# Tuning a two-helix minibinder against a bacterial phosphoesterase

The target is a phosphoesterase from Bacteria; the sequence shown may be one domain of it.

Target sequence: MVKLGIISDTHLNRVTDEFSNTIKNIFREVDLIIHAGDMTSLFVYDYLSNWNISAVRGNMDDLDLQNILPEKRIEEIEGRRIGIIHGRGSPYGLGNLVFNEFQDVDIIIFGHSHIPFYEKKGKVEMFNPGSYKGLSGQSGTVGIIEIDDSLRFEHIQVR

Starting minibinder sequence: MSDEERDLLINIRKFLAFLERSSAKAARGELRSREAMEEFLRELWQYGQRVIDAQRDVEAARRRQ

Here is the predicted structure of the unmutated complex.
Amino acid sequence: MVKLGIISDTHLNRVTDEFSNTIKNIFREVDLIIHAGDMTSLFVYDYLSNWNISAVRGNMDDLDLQNILPEKRIEEIEGRRIGIIHGRGSPYGLGNLVFNEFQDVDIIIFGHSHIPFYEKKGKVEMFNPGSYKGLSGQSGTVGIIEIDDSLRFEHIQVR
Amino acid sequence: MSDEERDLLINIRKFLAFLERSSAKAARGELRSREAMEEFLRELWQYGQRVIDAQRDVEAARRRQ
């Protein structure tokens, strides 16, 4: 069984004590962190690199980070193909947009909308962890994906 | 200057840079489609929200002093 920590849209210029404590507690036993973009600082990326990490760039990422991260990525884990992309445009139709970015994947992980989301589209599991910070007046979210003979998806509220 | 005040200045600078880029796109006619306008409005809201949140953090930090 492989456990993935899924996070997106952190929008941090620095690693705060709140952020580091959240990662250490919620992602304590994950095998890989996947960041779906809008980090936005290289400092945050460097901190998350204390874990195994797979990340893509988002539209608001700082330029230095955009220069080192790819727009999209495919990971192969336990025989599953995982497409990772931030996304673009309005939340309306975002699921279809990111679905059309990949072929022959089992899971698509995306961000951008700040909306926690899960849907099975055909054979593909579509997952957005939501925004770490949340929208005004709402708690943020992250995700956990467990991979063995089956796939399990969970959203976890963060403060 | 506090970390919160530095974050606010960074987010303001990013917002102003976004507005400058968007003005250039508008001048080139690149914001005419519905999709382009919706993307612009989404980003406008995101950058604005980051500034508003950073200002709230500054105010909260000042109250703790």

Every structure and every outcome described here came from a structure prediction model; no assay measured binding.

## 1. Alanine in place of Asp3 and alanine in place of Glu4

Both residues sat near the start of the binder's helix 1, beside the target's Arg14. Asp3 rested against that arginine, while Glu4 made only slight contact with it.

The mutant was inferior by the score to the starting design, which therefore stayed the best design so far. Both alanines were left with only a light touch on Arg14. A likely reason is the loss of negative charge beside a positive arginine, though the pair cannot show which substitution mattered more.

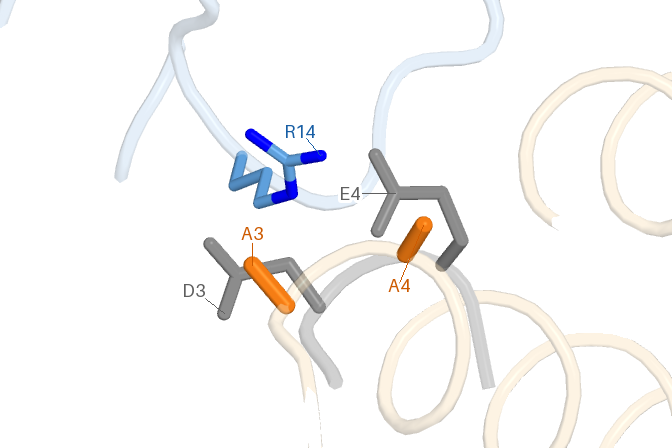
Alanine in place of Asp3 and Glu4 near the target's Arg14, with the old side chains in gray, the new ones in orange and the target's residues in blue. In every panel, a dashed line is a polar contact in that particular model; the text counts only contacts that most of the models share.

## 2. Proline in place of Asp3 and glutamate in place of Gln46

Asp3 again lay against the target's Arg14. Gln46, in the binder's helix 2, rested on the target's Met60 and hydrogen-bonded to its His114.

This mutant was predicted to strengthen binding by a large margin, and both substitutions were carried forward. Pro3 kept its contact with Arg14. Glu46 stayed on Met60 and gained a hydrogen bond to the target's Asn59, but lost the one to His114 and came close to Asp9 and Asp38, whose charge it shares. The contacts do not fully explain so large a gain, since like charges would be expected to repel.

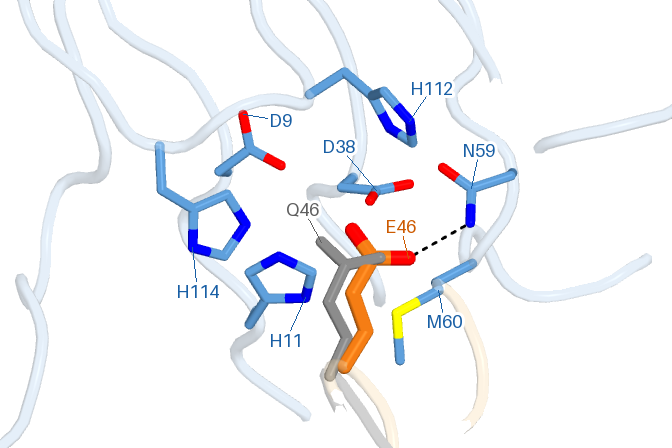
Glutamate in place of Gln46, drawn with the target's Asp9, Asp38, Asn59, Met60 and His114.

## 3. Aspartate in place of Glu46 and lysine in place of Arg56

Glu46 touched the target's Met60, hydrogen-bonded to Asn59 and lay near Asp9 and Asp38. Arg56, further along helix 2, hydrogen-bonded to the target's Ser136.

The mutant ranked worse, and neither substitution was kept. Asp46 still touched Met60 and sat near Asp38, but its hydrogen bond to Asn59 was gone. Lys56 held no steady contact, and the binder's Lys14 lost its hydrogen bond to the target's Thr40. Aspartate is shorter than glutamate, so it may have failed to reach Asn59.

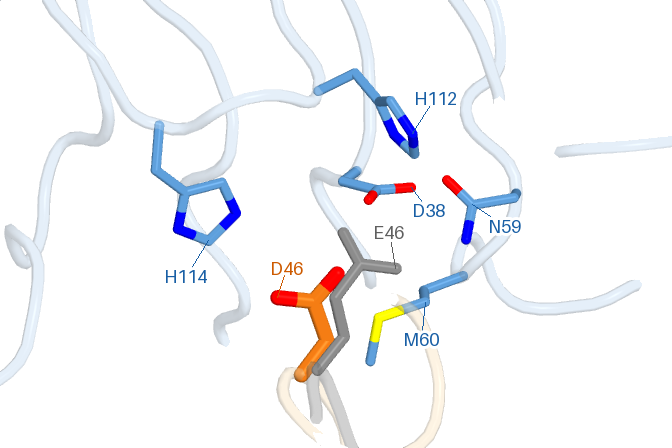
Aspartate in place of Glu46, near the target's Asp38, Asn59 and Met60.

## 4. Serine in place of Glu4 and serine in place of Asn11

Glu4 made slight contact with the target's Arg14. Asn11, also in helix 1, hydrogen-bonded to the target's Asn13.

Together these substitutions were predicted to be harmful, so the best design so far was unchanged. Ser4 still only grazed Arg14, and Ser11 had no steady partner on the target. The smaller serine at position 11 may have been too short to reach Asn13, but the share of each substitution remained unknown.

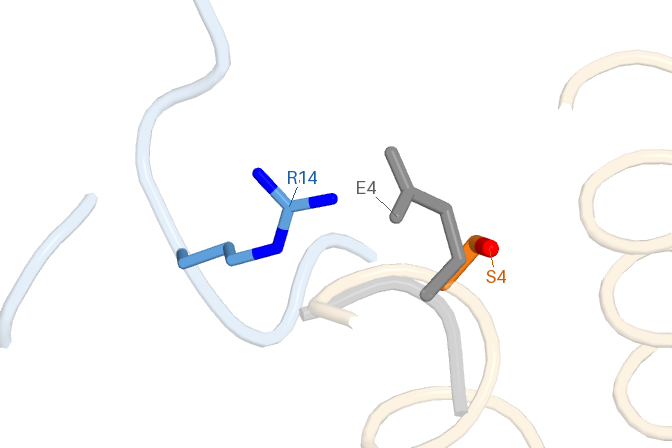
Serine in place of Glu4, beside the target's Arg14.

## 5. Leucine in place of Asp7 and histidine in place of Ile10

Asp7, in helix 1, lay against the target's Arg14 and formed a salt bridge with it. Ile10, one helical turn further on, rested against the target's Asn13.

The mutant was far inferior by the score and was set aside. The model gave no reliable placement for it, so no new contacts could be read. Leucine cannot replace the negative charge that faced Arg14, which is a plausible part of the loss; the effect of His10 could not be separated.

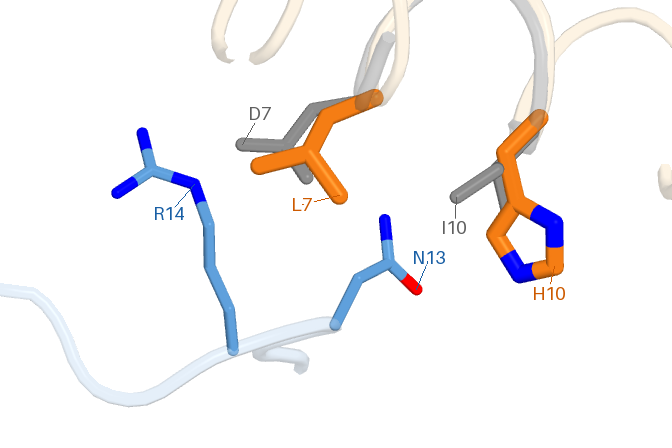
Leucine in place of Asp7 and histidine in place of Ile10, laid onto the earlier design's pose near the target's Asn13 and Arg14.

## 6. Tryptophan in place of Arg42 and asparagine in place of Glu43

In helix 2, Arg42 lay against the target's Gly89 and His112, and its side chain hydrogen-bonded to the backbone of His112. Glu43 made only slight contact with the target's Asn59.

The mutant ranked better, and both substitutions joined the best design so far. Trp42 covered the target's Ser90, Pro91, His112 and Ser113 while still hydrogen-bonding to the backbone of His112. Asn43 hydrogen-bonded to Asn59. Elsewhere, Glu46 gained a hydrogen bond to His114, and Glu39 lost one to the backbone of Gly89. Tryptophan's broad aromatic surface probably suited this patch, though Asn43 may have contributed.

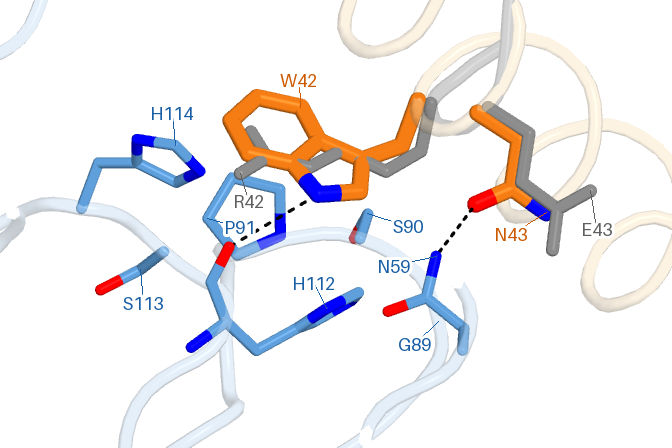
Tryptophan in place of Arg42 and asparagine in place of Glu43, with the target's Asn59, Ser90, Pro91, His112 and Ser113.

## 7. Leucine in place of Glu46 and lysine in place of Tyr47

Glu46 now hydrogen-bonded to the target's Asn59 and His114, touched Met60 and lay near Asp9 and Asp38. Its neighbor Tyr47 also rested on Met60.

This pair was predicted to weaken binding greatly, and it was not adopted. Leu46 touched Met60 and His114, and Lys47 kept its contact with Met60. The hydrogen bonds from position 46 were gone, as was the one between the binder's Asn11 and the target's Asn13. Leucine's side chain cannot hydrogen-bond, which probably hurt at this polar site, but Lys47 may also have played a part.

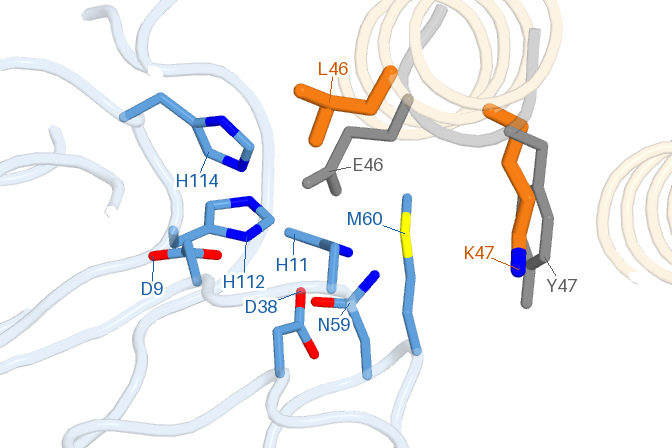
Leucine in place of Glu46 and lysine in place of Tyr47, near the target's Asn59, Met60 and His114.

## 8. Lysine in place of Pro3 and histidine in place of Arg50

Pro3 lay against the target's Arg14. Arg50, in helix 2, rested against the target's His11.

By the score, the mutant was inferior, and the best design so far stood. Lys3 still touched Arg14. His50 hydrogen-bonded to His11 and also reached Met60, while Glu46 gained a hydrogen bond to His11 and contact with His114. Against that, Asn11 lost its hydrogen bond to the target's Asn13, and Trp42 lost its contact with His112. Lysine's positive charge beside Arg14 may have been unfavorable, although the new contacts at position 50 gave no sign of a penalty.

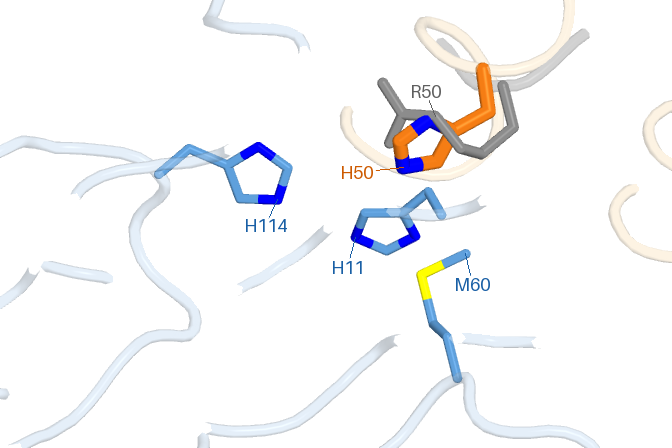
Histidine in place of Arg50, with the target's His11, Met60 and His114.

## 9. Serine in place of Trp42 and tyrosine in place of Asp57

Trp42 covered the target's Ser90, Pro91, His112 and Ser113 and hydrogen-bonded to the backbone of His112. Asp57, late in helix 2, had no steady contact with the target.

The mutant ranked far worse, so Trp42 and Asp57 were retained. Ser42 only skimmed Gly89 and His112, and Tyr57 found no steady partner. The loss of tryptophan's large aromatic surface is the likelier reason, since position 57 made no steady contact before or after.

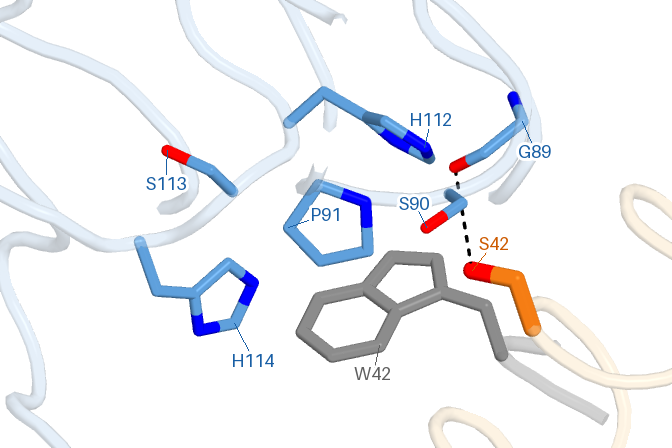
Serine in place of Trp42, with the target's Ser90, Pro91, His112 and Ser113.

## 10. Aspartate in place of Glu4 and tyrosine in place of Asn43

In the best design so far, Glu4 formed a salt bridge with the target's Arg14, and Asn43 hydrogen-bonded to the target's Asn59.

These substitutions were predicted to be harmless: the mutant scored about the same, and neither was carried forward. Asp4 preserved the salt bridge, as its matching charge would allow. Tyr43 gave up the hydrogen bond but lay against Asn59 and His112, contacts that may have made up for it.

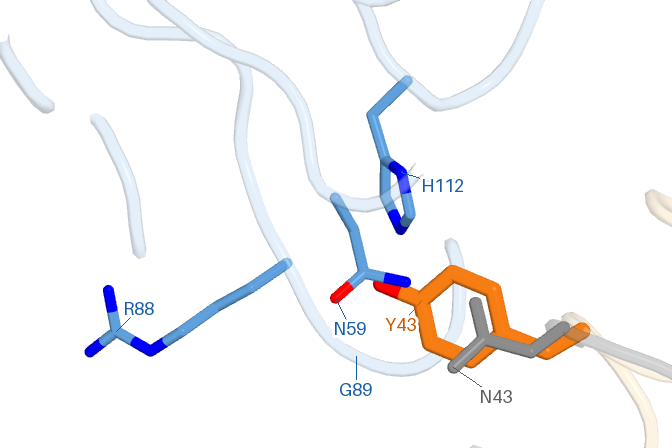
Tyrosine in place of Asn43, near the target's Asn59 and His112.

## 11. Aspartate in place of Glu4 and threonine in place of Asp7

Glu4 and Asp7 both formed salt bridges with the target's Arg14, and Asp7 also lay against it.

The mutant was predicted to bind far more weakly, and both original residues stayed. Asp4 kept its salt bridge. Thr7 turned to the target's Asn13, touching it and hydrogen-bonding to it, while the binder's Asn11 and Lys14 lost their hydrogen bonds to that same residue. Threonine carries no charge to pair with Arg14. Because aspartate at position 4 had also appeared in a mutant that held its rank, Thr7 is the likelier source of the loss.

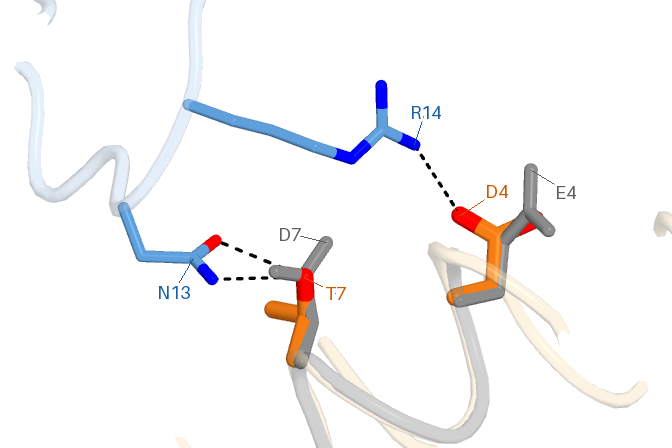
Threonine in place of Asp7 and aspartate in place of Glu4, with the target's Asn13 and Arg14.

## 12. Alanine in place of Asp7 and methionine in place of Gln49

Asp7 held its salt bridge with the target's Arg14. Gln49, in helix 2, made slight contact with the target's Ser136.

The pair was predicted to be severely harmful, and the best design so far did not change. Ala7 merely brushed Asn13, Met49 had no steady contact, and Asn11 and Lys14 again lost their hydrogen bonds to Asn13. The missing negative charge opposite Arg14 is a probable cause, with some doubt left by Met49.

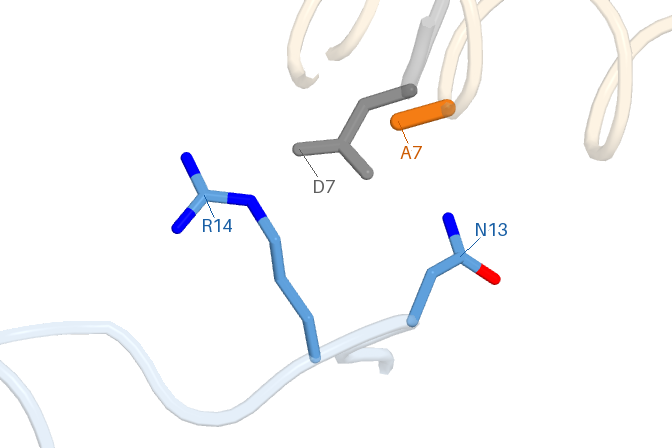
Alanine in place of Asp7, with the target's Asn13 and Arg14.

## 13. Isoleucine in place of Asp7 and arginine in place of Tyr47

Asp7 paired with the target's Arg14, and Tyr47 rested on the target's Met60.

The mutant ranked far worse and was dropped. As the model offered no trustworthy placement, the new contacts could not be described. Isoleucine, like the other uncharged residues tried at position 7, could not form a salt bridge with Arg14; what Arg47 added to the loss was unclear.

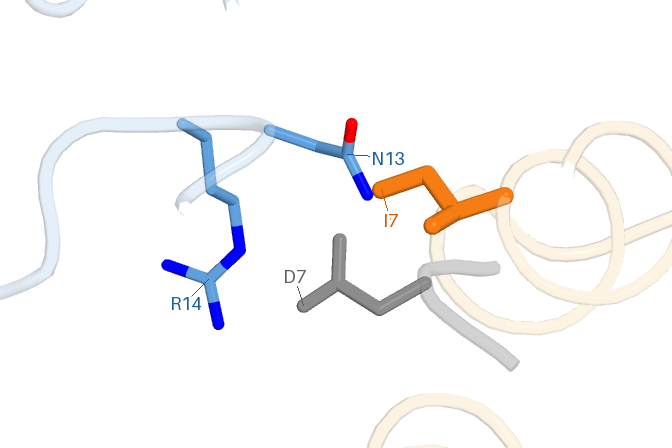
Isoleucine in place of Asp7, near the target's Asn13 and Arg14.

## 14. Aspartate in place of Pro3 and isoleucine in place of Leu9

Pro3 lay against the target's Arg14. Leu9, in helix 1, had no steady contact with the target.

The score barely distinguished this mutant from the best design so far, which kept Pro3 and Leu9. Asp3 lay against Arg14 as proline had, and Ile9 remained without a steady target contact. With the contacts so little altered, an unchanged rank is unsurprising.

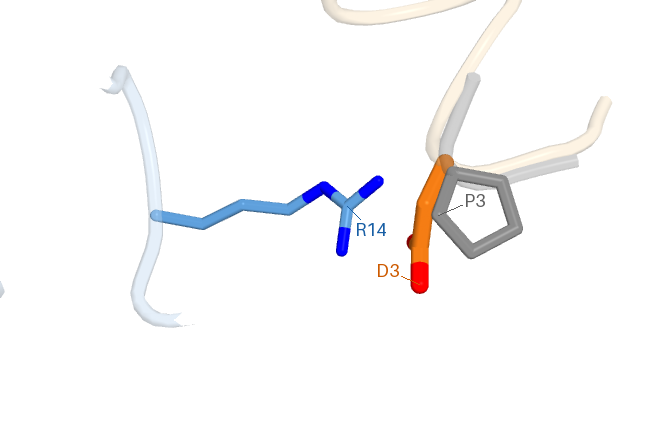
Aspartate in place of Pro3, beside the target's Arg14.

## 15. Isoleucine in place of Glu39 and glutamine in place of Glu46

Glu39, in helix 2, lay against the target's Gly89. Glu46 hydrogen-bonded to the target's Asn59 and His114, touched Met60 and sat near Asp9 and Asp38.

The mutant was far inferior by the score, and both glutamates stayed. Ile39 still touched Gly89. Gln46 kept Met60 and the hydrogen bond to His114 but lost the one to Asn59, and Asn43 lost its own hydrogen bond to Asn59. The weakened hold on polar Asn59 may account for part of the drop, though Ile39 could share the blame.

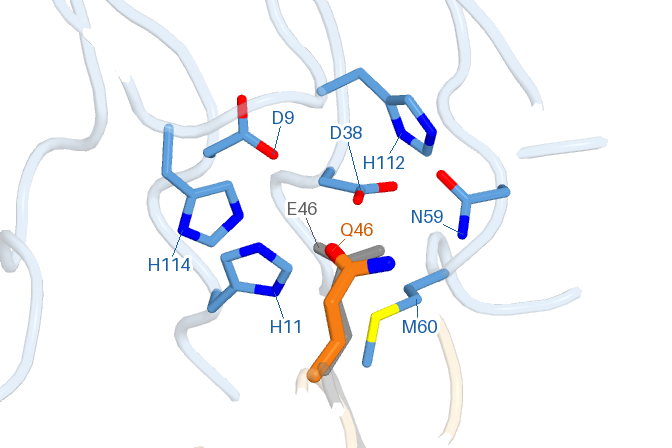
Glutamine in place of Glu46, with the target's Asn59, Met60 and His114.

## 16. Alanine in place of Glu38 and aspartate in place of Arg50

Glu38, in helix 2, only grazed the target's Ser90. Arg50 lay against the target's His11.

This mutant was superior by the score, and both substitutions were carried forward. Ala38 touched Ser90 as lightly as before. Asp50 kept its contact with His11, added a hydrogen bond to it and formed a salt bridge with the target's Lys133. Elsewhere, the binder's Asp53 also paired with Lys133, and Arg56 hydrogen-bonded to Ser136. A negative charge near Lys133 probably suited the site better than arginine's positive one, though Ala38 was not tested apart.

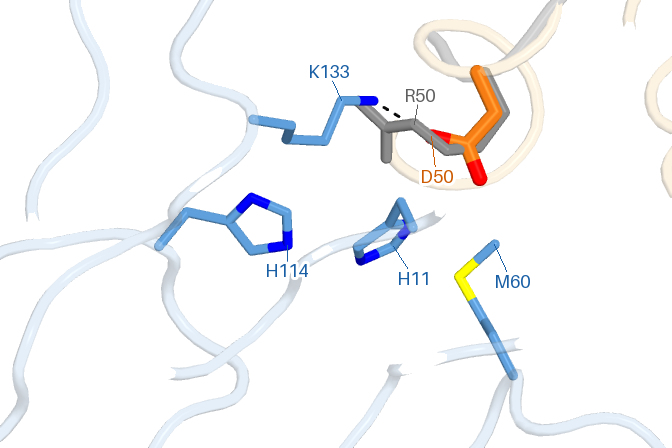
Aspartate in place of Arg50, near the target's His11 and Lys133.

## 17. Tryptophan in place of Asp7 and tyrosine in place of Lys14

Asp7 paired with the target's Arg14. Lys14, further along helix 1, hydrogen-bonded to the target's Asn13 and Thr40 and formed a salt bridge with its Asp62.

The mutant was predicted to weaken binding greatly, and neither substitution was kept. No dependable placement emerged, so its contacts remained unknown. Both new residues lacked the charges that had paired with Arg14 and Asp62, which may explain the loss, but the two positions could not be judged separately.

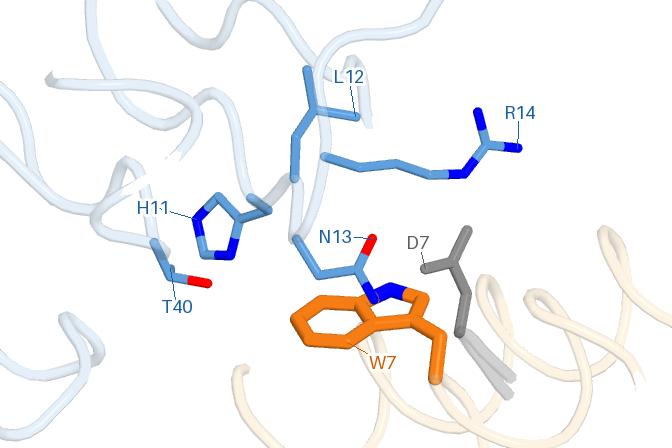
Tryptophan in place of Asp7, near the target's Asn13, Arg14 and Thr40.

## The overall best design

The best design overall was the mutant that introduced Ala38 and Asp50. It also carried Pro3, Trp42, Asn43 and Glu46 from earlier steps, and it ranked far better than the starting design.

Final minibinder sequence: MSPEERDLLINIRKFLAFLERSSAKAARGELRSREAMAEFLWNLWEYGQDVIDAQRDVEAARRRQ

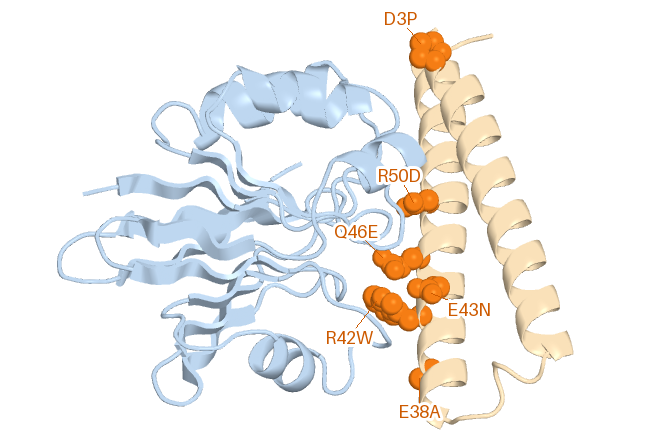
The whole final complex, with the target in pale blue, the binder in pale orange and the side chains that differ from the start as orange spheres.

## What this target wants from a binder

The predictions favored negative charge facing the target's Arg14. Asp7 was the clearest case: every uncharged replacement tried there ranked far worse, though always alongside another substitution. Position 4 seemed to favor an acidic residue, either glutamate or aspartate, while position 3 accepted proline or aspartate. Nearby, Asn11 and Lys14 supplied polar contacts to Asn13, and Lys14 also paired with Asp62; the predictions gave no reason to give these up.

In helix 2, they favored a broad aromatic residue at position 42, against Ser90, Pro91, His112 and Ser113. Glutamate stood out at position 46, where aspartate, leucine and glutamine all appeared in worse-ranked mutants and all lacked its hydrogen bond to Asn59. Position 43 accepted asparagine or tyrosine. At position 50, an acidic residue near His11 and Lys133 looked better than arginine or histidine.

What the predictions advised against was uncharged residues at position 7, a small residue at position 42 and a greasy one at position 46. Since substitutions came in pairs, the finer points remain provisional.